Mutating a nanobody against a papain-family peptidase domain

The target is a chordate peptidase C1A papain C-terminal domain-containing protein, possibly one domain of it: MEQAFAYIKDNGGIDTEECYPYRAEVLQRAVGTIGPISVSIDASLASFRHYSHGVYDDPKCSPIKENHGVLAVGYGSSNGSDYWLVKNSWGTEWGMEGYIMMSRNKHNHCGIATAAVYPVV

The starting nanobody, numbered sequentially along its chain, is: QVQLQESGGGLVQSGGSLRLSCAASRNDIDFIILGWYRQAPGNQRELVASIVLEGFTTYVDSVKGRFTISRDIAENTVYLQMNSLNPEDTAVYYCKGYDPADEDKSAYWGKGTQVTVSS

A model of the two together, with the target as the first chain:
């Protein structure tokens, strides 16, 4: 398995703010090299439920609460905002064909980089 | 101003193949999600296949193993290779794209191309 997986495992899960940029970089690399990665997010806000398009950025979204499993399928930037492209499980009528752009590189928005689950080779 | 244009439709016998193409009128639009939809007479428009970013793909169950979506990023074109066609695949096929930079518009649609599969 890649050293990225070993590092996440060695740090015992939820870590300090000092470790967040490394976890985001590890998730970004994993999505780019392995493919879709299962992640857990805070999907409890009404703004998430009613999402339609654009980069989702609600300051109330918790970097710690993880109540919904989704699939990180890619990442990018739009109008100066970095995002994760995420496949939700609420059907194609929700969001952008069932996808959401979630803020990336912004204090682990909605906890997306905390508990990534991906295959060990 | 941005136009999506489908091509490659036509009449084909059951068991045959067609390749649909959809080109954007501009190469400076970075669509993050591109998809093919179809609408048979009397039915709602349904998703057939989508491709996200550079290669994450999804398909409706009825076309898995028969249809392949792909894209050429440099030409800003998306393709749908349709093999083992059957009469139930008869529909107008539409291309759809999502531009992340367009905050006022969720999606762009093509005008459609007819696919007719004879029994």
């Amino acid at each position: 398995m890649e050293q990225a997986f070993a590092y996440i495992k060695d740090n015992g899960g939820i870590d300090t703010e000092e470790c967040y940029p490394y976890r985001a970089e590890v998730l970004q690399r994993a999505v780019g090299t392995i493919g879709p990665i299962s992640v857990s997010i805070d999907a409890s806000l009404a703004s998430f439920r009613h999402y339609s398009h654009g980069v989702y950025d609600d300051p109330k979204c918790s970097p710690i609460k993880e109540n919904h499993g989704v699939l990180a399928v890619g990442y990018g930037s739009s109008n100066g905002s970095d995002y994760w492209l995420v496949k939700n499980s609420w059907g194609t009528e929700w969001g952008m064909e069932g996808y959401i752009m979630m803020s990336r590189n912004k204090h682990n928005h909605c906890g997306i980089a905390t508990a990534a689950v991906y295959p060990v080779v | 101003q941005v136009q999506l244009q489908e091509s490659g439709g036509g009449l084909v016998q059951s068991g045959g193949s067609l390749r649909l193409s959809c080109a954007a009128s501009r190469n400076d639009i970075d669509f993050i999600i591109l998809g093919w939809y179809r609408q048979a007479p009397g039915n709602q428009r349904e998703l057939v296949a989508s491709i996200v970013l550079e290669g994450f793909t999804t398909y409706v169950d009825s076309v898995k193993g028969r249809f392949t979506i792909s894209r050429d990023i440099a030409e800003n074109t998306v393709y749908l290779q349709m093999n083992s066609l059957n009469p139930e695949d008869t529909a107008v096929y539409y291309c759809k794209g999502y531009d992340p930079a367009d905050e006022d518009k969720s999606a762009y649609w093509g005008k459609g191309t007819q696919v007719t599969v004879s029994s």

All structures and binding effects below come from prediction rather than measurement.

Round 1 takes the starting nanobody as the template and makes Val52→Tyr, Pro100→Ile and Ser106→Arg. In CDR2, Val52 packs on target Leu85 and Tyr99. In CDR3, Pro100 contacts target Ser78 and Met101, and Ser106 rests on target His53. The predicted effect is to weaken binding greatly. No reliable pose emerges, so there are no new contacts to read. Tyrosine may be too large for the space valine fills.

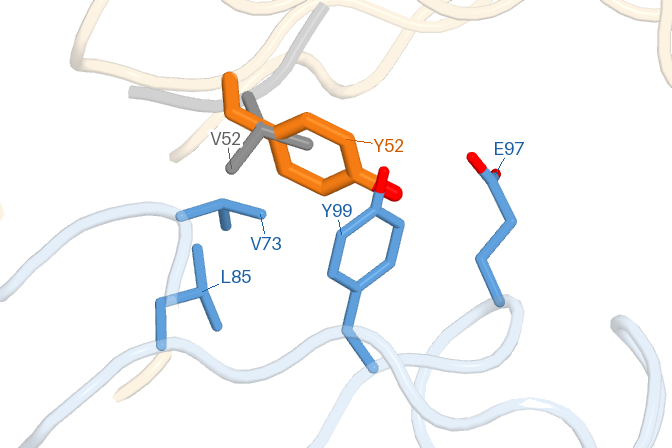
Val52→Tyr overlaid on the template's pose near target Leu85 and Tyr99, with the old side chain gray, the new one orange and target residues blue. In every panel, a dashed line is a polar contact in that particular model; the text counts only contacts that most of the models share.

Round 2 makes Ser50→Pro, Leu53→Arg and Thr58→Val, all in CDR2. Ser50 hydrogen-bonds to target Glu97, Leu53 lies against target Gly74 and Leu85, and Thr58 grazes target Lys87 and Tyr99. Modelled association seems to deteriorate sharply, and the binder's placement is uncertain. Proline removes a hydroxyl and may distort the backbone, while arginine brings charge to a nonpolar patch.

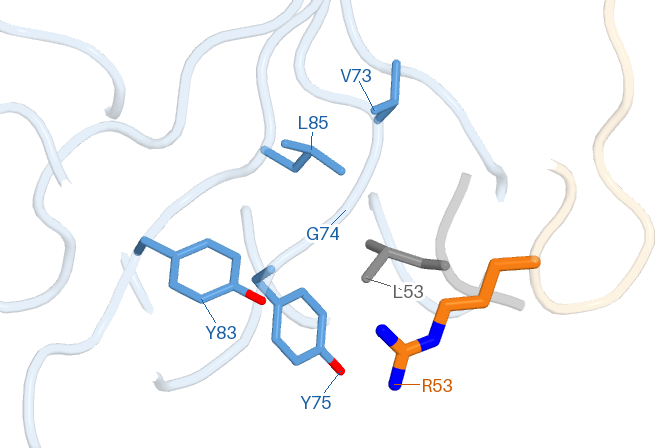
Leu53→Arg overlaid on the template's pose near target Gly74 and Leu85.

Round 3 combines Leu53→Trp, Phe56→His and Tyr98→Asp. Leu53 touches target Gly74 and Leu85, Phe56 spans target Pro36, Leu71, Val73, Lys87 and Tyr99, and Tyr98 in CDR3 packs on target Met96. The binder is predicted to be much looser than the template, with no dependable pose. Both aromatic positions become more polar, and aspartate could be repelled by target Glu97.

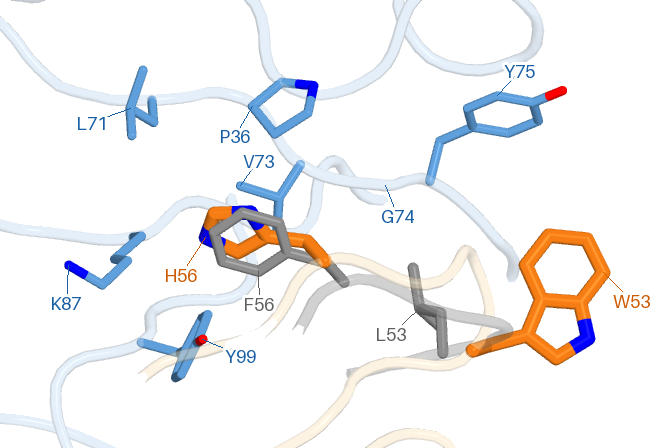
Phe56→His and Leu53→Trp with target Pro36, Val73, Gly74 and Tyr99.

Round 4 makes Ile32→Thr in CDR1, Pro100→Ala and Ser106→Thr. Ile32 and Pro100 both pack on target Met101, and Ser106 meets target His53. Relative to the template, the computed outcome is a loss. The pose is unresolved, though less nonpolar cover for the methionine is a possible cause.

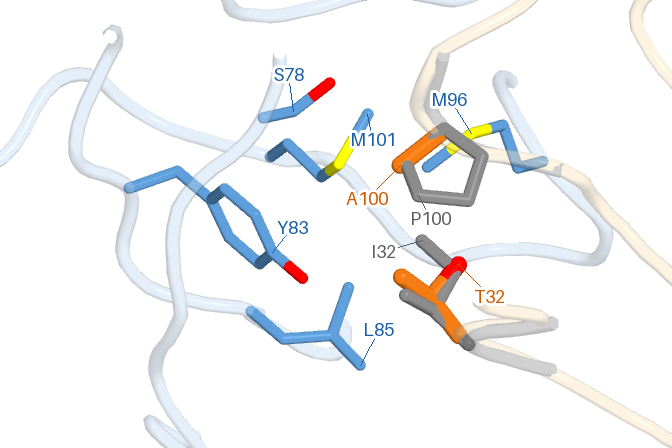
Pro100→Ala and Ile32→Thr around target Ser78 and Met101.

Round 5 makes Ser50→Trp, Leu53→Val and Pro100→Thr. The outgoing residues contact target Glu97, Gly74 and Leu85, and Ser78 and Met101, respectively. This binder is predicted to fall far short of the template and finds no convincing pose. Tryptophan in place of a small serine could crowd the target's glutamate, but the three mutations cannot be separated.

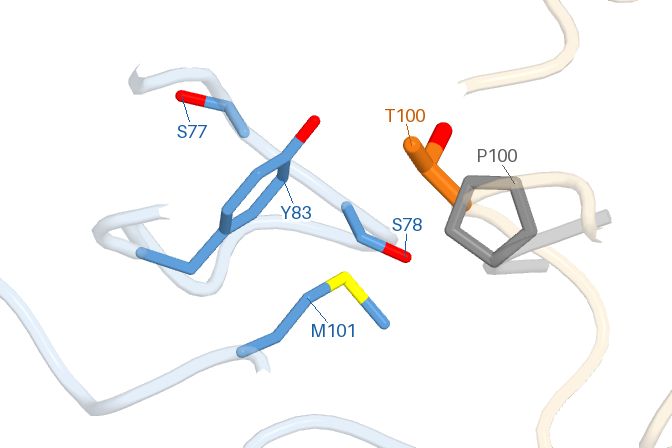
Pro100→Thr beside target Ser78, Tyr83 and Met101.

Round 6 makes Phe56→Trp, Tyr98→Asn and Glu103→Leu. Phe56 covers the patch around target Val73, Tyr98 touches target Met96, and Glu103 has a backbone hydrogen bond to target His53. The variant's modelled binding trails the template's by a wide margin, again without a trustworthy pose. Asparagine cannot offer methionine the broad face of a ring, and tryptophan may overfill its site.

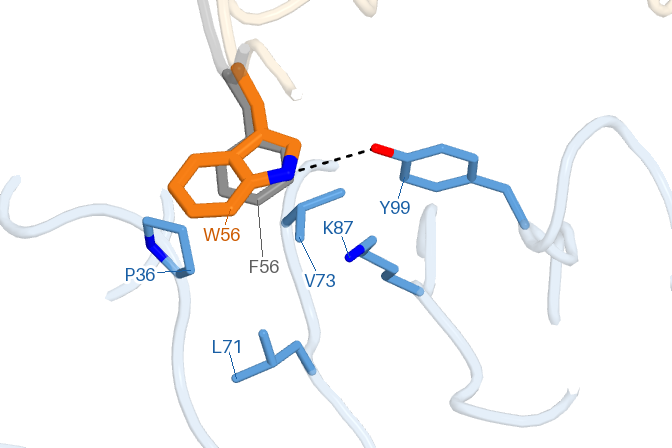
Phe56→Trp among target Pro36, Leu71, Val73, Lys87 and Tyr99.

Round 7 makes Thr58→Ser, Lys96→Ser and Pro100→Tyr. Thr58 skims target Lys87 and Tyr99, Lys96 at the base of CDR3 just reaches target Glu97, and Pro100 sits on target Ser78 and Met101. The mutations are predicted to weaken binding severely, leaving the pose undetermined. Losing a positive charge near the glutamate may hurt, as may a large ring at position 100.

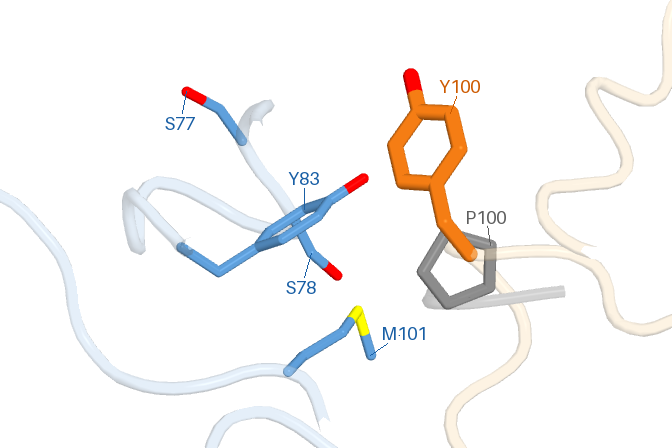
Pro100→Tyr beside target Ser78, Tyr83 and Met101.

Round 8 makes Ile32→Val, Phe56→Tyr and Pro100→Ser. Ile32 and Pro100 share target Met101, and Phe56 covers the patch around target Val73. Modelled association seems to hold, and the template stays. Val32 contacts target Tyr83, Leu85 and Met101, while Tyr56 keeps the old contacts except target Leu71. Ser100 leaves the methionine but retains a backbone hydrogen bond to target Ser78. Similar side-chain sizes probably preserve the fit.

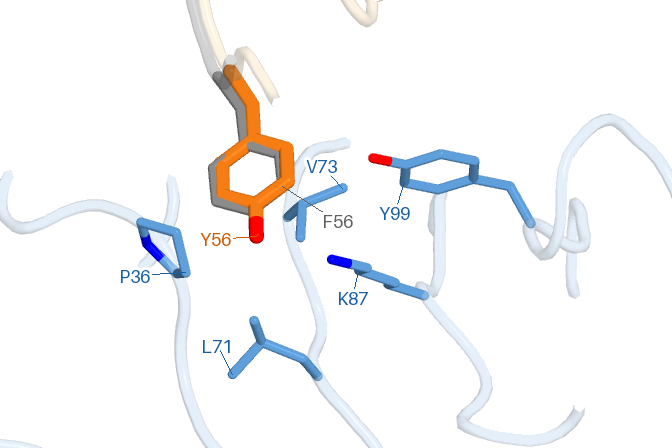
Phe56→Tyr with target Pro36, Val73, Lys87 and Tyr99.

Round 9 repeats Phe56→Tyr and Pro100→Ser, at the target Val73 and Ser78 sites, and adds Glu103→Pro, replacing a residue bonded to target His53. The prediction puts this binder on par with the template, which is retained. Pro103 makes a backbone-to-backbone hydrogen bond with target Gly54 and packs on Gly54 and Met101. Binder Leu53 loses its contacts, while binder Ile32, Leu47 and Glu54 gain some, so the changes may cancel.

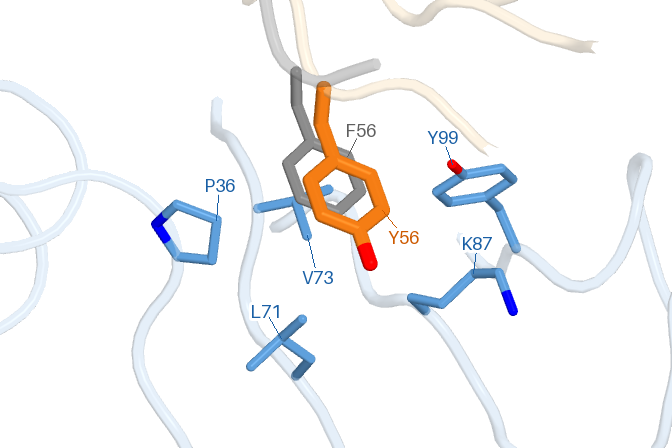
Phe56→Tyr with target Pro36, Leu71, Val73 and Tyr99.

Round 10 makes Leu53→Ile, Thr58→Ser and Glu103→Thr. Leu53 lies on target Gly74 and Leu85, Thr58 brushes target Lys87 and Tyr99, and Glu103 bonds to target His53. The computed outcome is a wash, so nothing carries forward. Ile53 has no lasting contact, Ser58 remains marginal, and Thr103 keeps the backbone bond. Binder Glu54 picks up target Gly74 and binder Tyr98 hydrogen-bonds to target Glu97, perhaps compensating for the leucine.

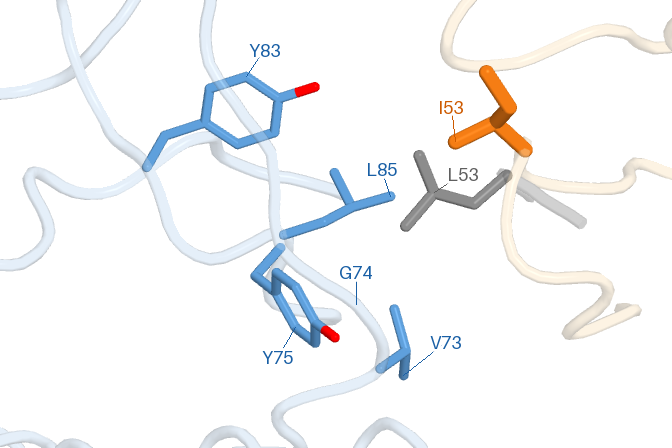
Leu53→Ile near target Val73, Gly74 and Leu85.

Round 11 makes Pro100→Thr, Asp104→Gln and Lys105→Val in CDR3. Pro100 contacts target Ser78 and Met101, while the other two make no consistent contact. This binder is predicted to outbind the template and replaces it, carrying all three mutations. Thr100 has backbone hydrogen bonds to target Ser78 and Asn79, Gln104 has one to target His53, and Val105 packs on target Gly54 and Met101. Binder Ile32 gains target Tyr83 and framework Leu47 gains target Thr92, while binder Glu54 takes over target Gly74 from Leu53. Two idle charged residues become neutral ones that engage the target, which plausibly helps, although the credit belongs to the set.

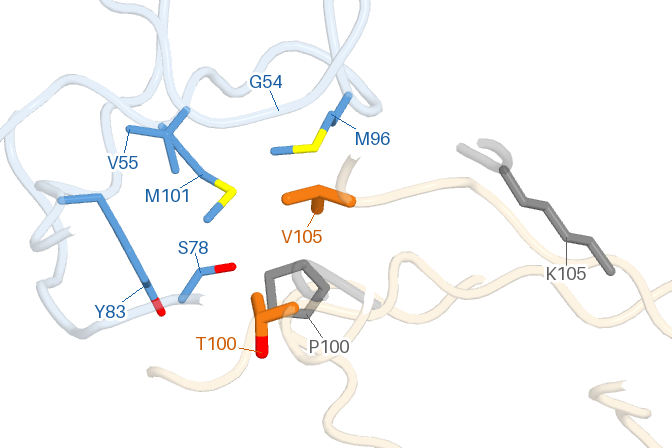
Pro100→Thr and Lys105→Val with target Gly54, Ser78 and Met101.

Round 12 makes Ile32→Leu, Tyr98→Thr and Glu103→Ala. In the new template, Ile32 packs on target Tyr83, Leu85 and Met101. Tyr98 packs on target His53, Met96 and Glu97 and hydrogen-bonds to the last, while Glu103 hardly reaches target Asn79. The variant's predicted binding falls well below the template's. Leu32 and Ala103 keep their predecessors' contacts, but Thr98 only grazes the glutamate, and binder Tyr37 and Leu47 lose their packing on it. The missing tyrosine is the likeliest cause, consistent with rounds 3 and 6.

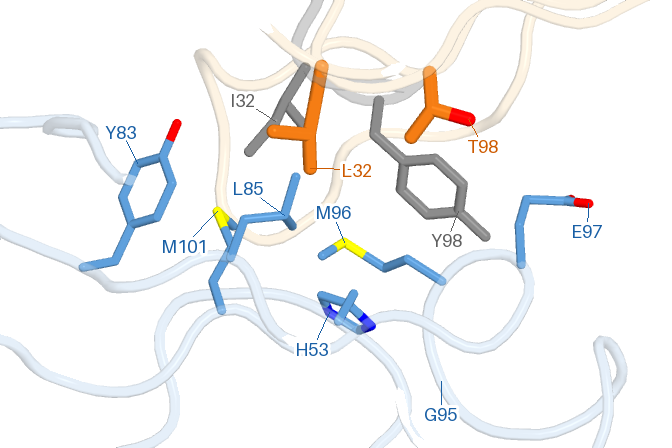
Ile32→Leu and Tyr98→Thr with target His53, Leu85, Met96, Glu97 and Met101.

Round 13 makes Ile32→Val, Thr100→Pro and Glu103→Pro. Ile32 sits on target Tyr83, Leu85 and Met101, Thr100 bonds to target Ser78 and Asn79, and Glu103 skims that asparagine. The predicted effect is a large weakening. Val32 only brushes its patch, and Pro103 bonds to target His53. Pro100 packs on target Ser78 and Met101 without either hydrogen bond, and binder Asp102 loses target Asn79. Proline is rigid and lacks a backbone NH, which may disturb the loop's arrangement in this template.

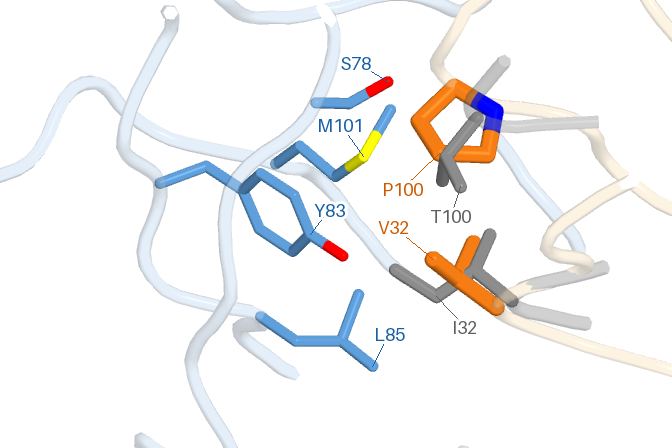
Thr100→Pro and Ile32→Val with target Ser78, Tyr83, Leu85 and Met101.

Round 14 makes Ser50→Gly, Thr100→Phe and Val105→Ala. Ser50 lightly touches target Glu97, Thr100 holds target Ser78 and Asn79, and Val105 covers target Gly54 and Met101. Modelled association seems to deteriorate steeply, and no pose can be trusted. As in round 7, a ring at position 100 may not fit, and alanine offers the methionine less surface.

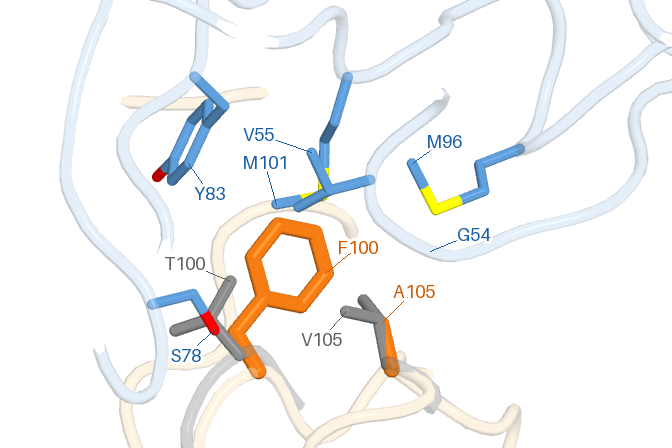
Thr100→Phe and Val105→Ala with target Gly54, Ser78 and Met101.

Round 15 makes Ile32→Val, Ile33→Pro and Asp102→Glu. Ile32 contacts target Tyr83, Leu85 and Met101, Ile33 contacts target Met96 and Tyr99, and Asp102 has a backbone hydrogen bond to target Asn79. The binder is predicted to be looser than the template. Val32 shifts to target Met96 and Met101, Pro33 keeps its partners, and Glu102 scarcely meets the asparagine. That lost bond, or a CDR1 reshaped by proline, could explain the decline.

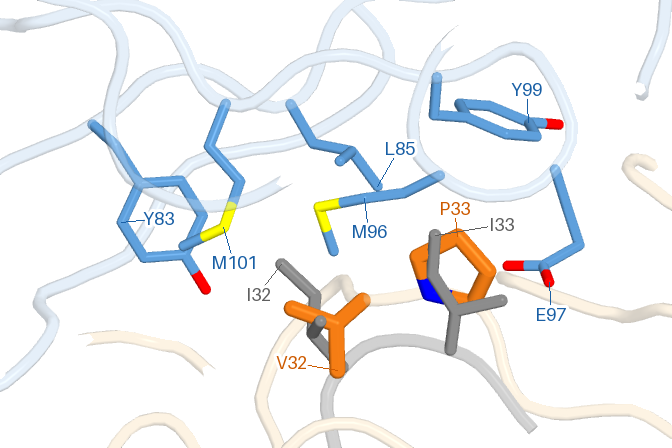
Ile32→Val and Ile33→Pro with target Met96, Tyr99 and Met101.

Round 16 makes Phe56→Gly, Lys96→His and Asp102→Thr. Phe56 packs on target Pro36 and Val73, Lys96 forms a salt bridge with target Glu97, and Asp102 bonds to target Asn79. The computed outcome is a heavy loss against the template. Gly56 only skims target Tyr99, His96 offers the glutamate just a hydrogen bond, and Thr102 bonds to target Ser78 instead. Binder Tyr98, Thr100 and Ala101 also lose hydrogen bonds. Packing, charge pairing and loop contacts all suffer, so the damage may be shared.

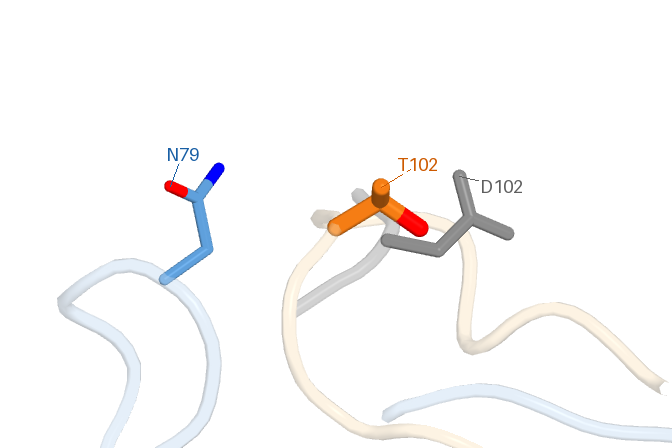
Asp102→Thr beside target Asn79.

Round 17 makes Ile32→Val, Glu54→Gly and Glu103→Pro. Ile32 rests on target Tyr83, Leu85 and Met101, Glu54 lies on target Gly74, and Glu103 is at the edge of target Asn79. This binder is predicted to match the template, which stays. Val32 keeps target Tyr83 and Leu85, binder Gly54 has no stable contact, and Pro103 packs on the asparagine. Binder Phe56 and Thr58 gain contacts with target Tyr99, possibly offsetting the losses. Since Val32 and Pro103 are tolerated here, Thr100→Pro becomes the main suspect in round 13.

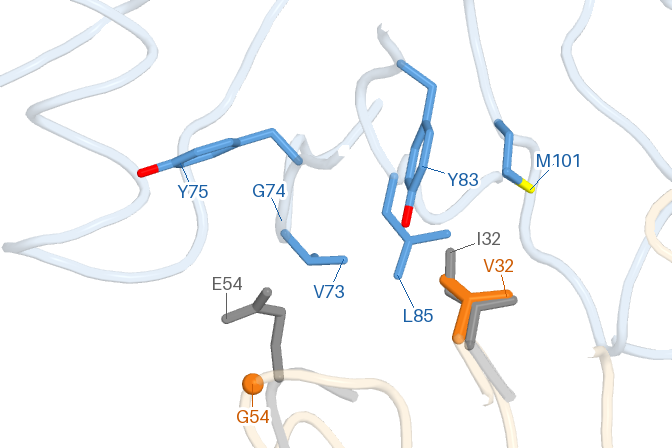
Ile32→Val and Glu54→Gly with target Gly74, Tyr83 and Leu85.

Round 18 makes Thr100→Ser, Gln104→Asp and Val105→Ile. Thr100 bonds to target Ser78 and Asn79, Gln104 bonds to target His53, and Val105 packs on target Gly54 and Met101. The variant's modelled binding underperforms the template's. Ile105 keeps both contacts, but Ser100 retains only the bond to Ser78, and Asp104 hardly touches the histidine. Binder Ile32 also leaves target Tyr83 and Leu85. These small changes may loosen the seating of CDR3.

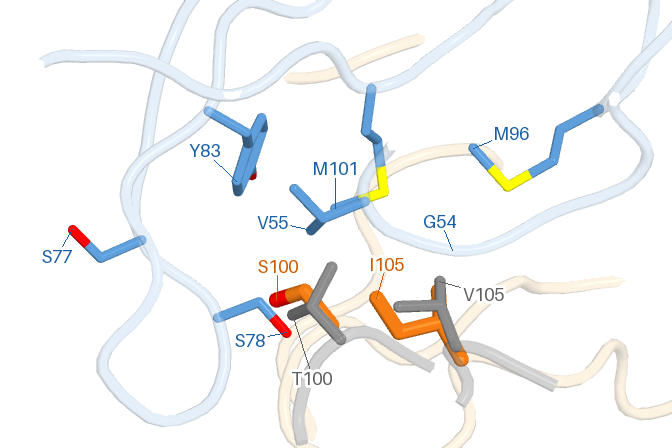
Val105→Ile and Thr100→Ser with target Gly54, Ser78 and Met101.

Round 19 makes Leu53→Ile, Phe56→Tyr and Ala101→Gln. Leu53 has no persistent contact in this template, Phe56 packs on target Pro36 and Val73, and Ala101 has a backbone hydrogen bond to target Asn79. The mutations are predicted to strengthen binding, and all three enter the template. Each new residue has the same contacts as its predecessor, so the contacts do not explain the gain.

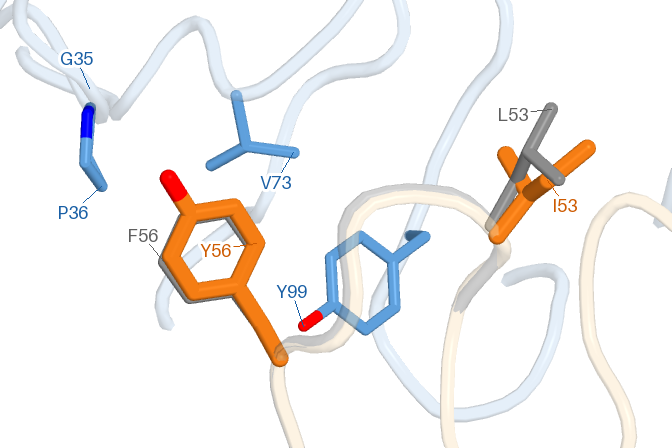
Phe56→Tyr and Leu53→Ile near target Pro36, Val73 and Tyr99.

The round 19 design is the best overall, predicted to bind far better than the start, with moderate confidence in its interface. It carries Leu53→Ile, Phe56→Tyr, Pro100→Thr, Ala101→Gln, Asp104→Gln and Lys105→Val: QVQLQESGGGLVQSGGSLRLSCAASRNDIDFIILGWYRQAPGNQRELVASIVIEGYTTYVDSVKGRFTISRDIAENTVYLQMNSLNPEDTAVYYCKGYDTQDEQVSAYWGKGTQVTVSS

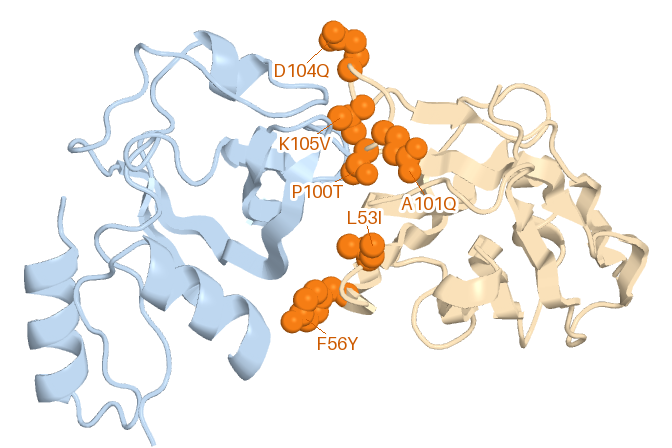
The final complex, with the target pale blue, the binder pale orange and side chains that differ from the start as orange spheres.

The predictions favor a binder that surrounds target Glu97, with a salt bridge from Lys96, hydrogen bonds from Tyr37 and Tyr98, and packing from Leu47 and a small Ser50. They also favor medium-sized aliphatic side chains on the target's nonpolar surface: Ile32 on target Tyr83, Leu85 and Met101, Ile33 on target Met96 and Tyr99, Val52 on target Leu85 and Tyr99, and Val105 on target Gly54 and Met101. Target Pro36 and Val73 suit phenylalanine or tyrosine at binder position 56.

In CDR3, the models favor hydrogen bonds involving the backbone, from Thr100, Gln101 and Asp102 to the target's Ser78–Asn79 loop and from Gln104 to target His53. Binder positions 54, 58 and 103 appear more forgiving. The changes to avoid are replacing binder Ser50, Lys96 or Tyr98, putting bulky side chains at position 100, and putting glycine, histidine or tryptophan at position 56. Each accompanies a large predicted loss, though always alongside other mutations, so its individual cost remains an inference.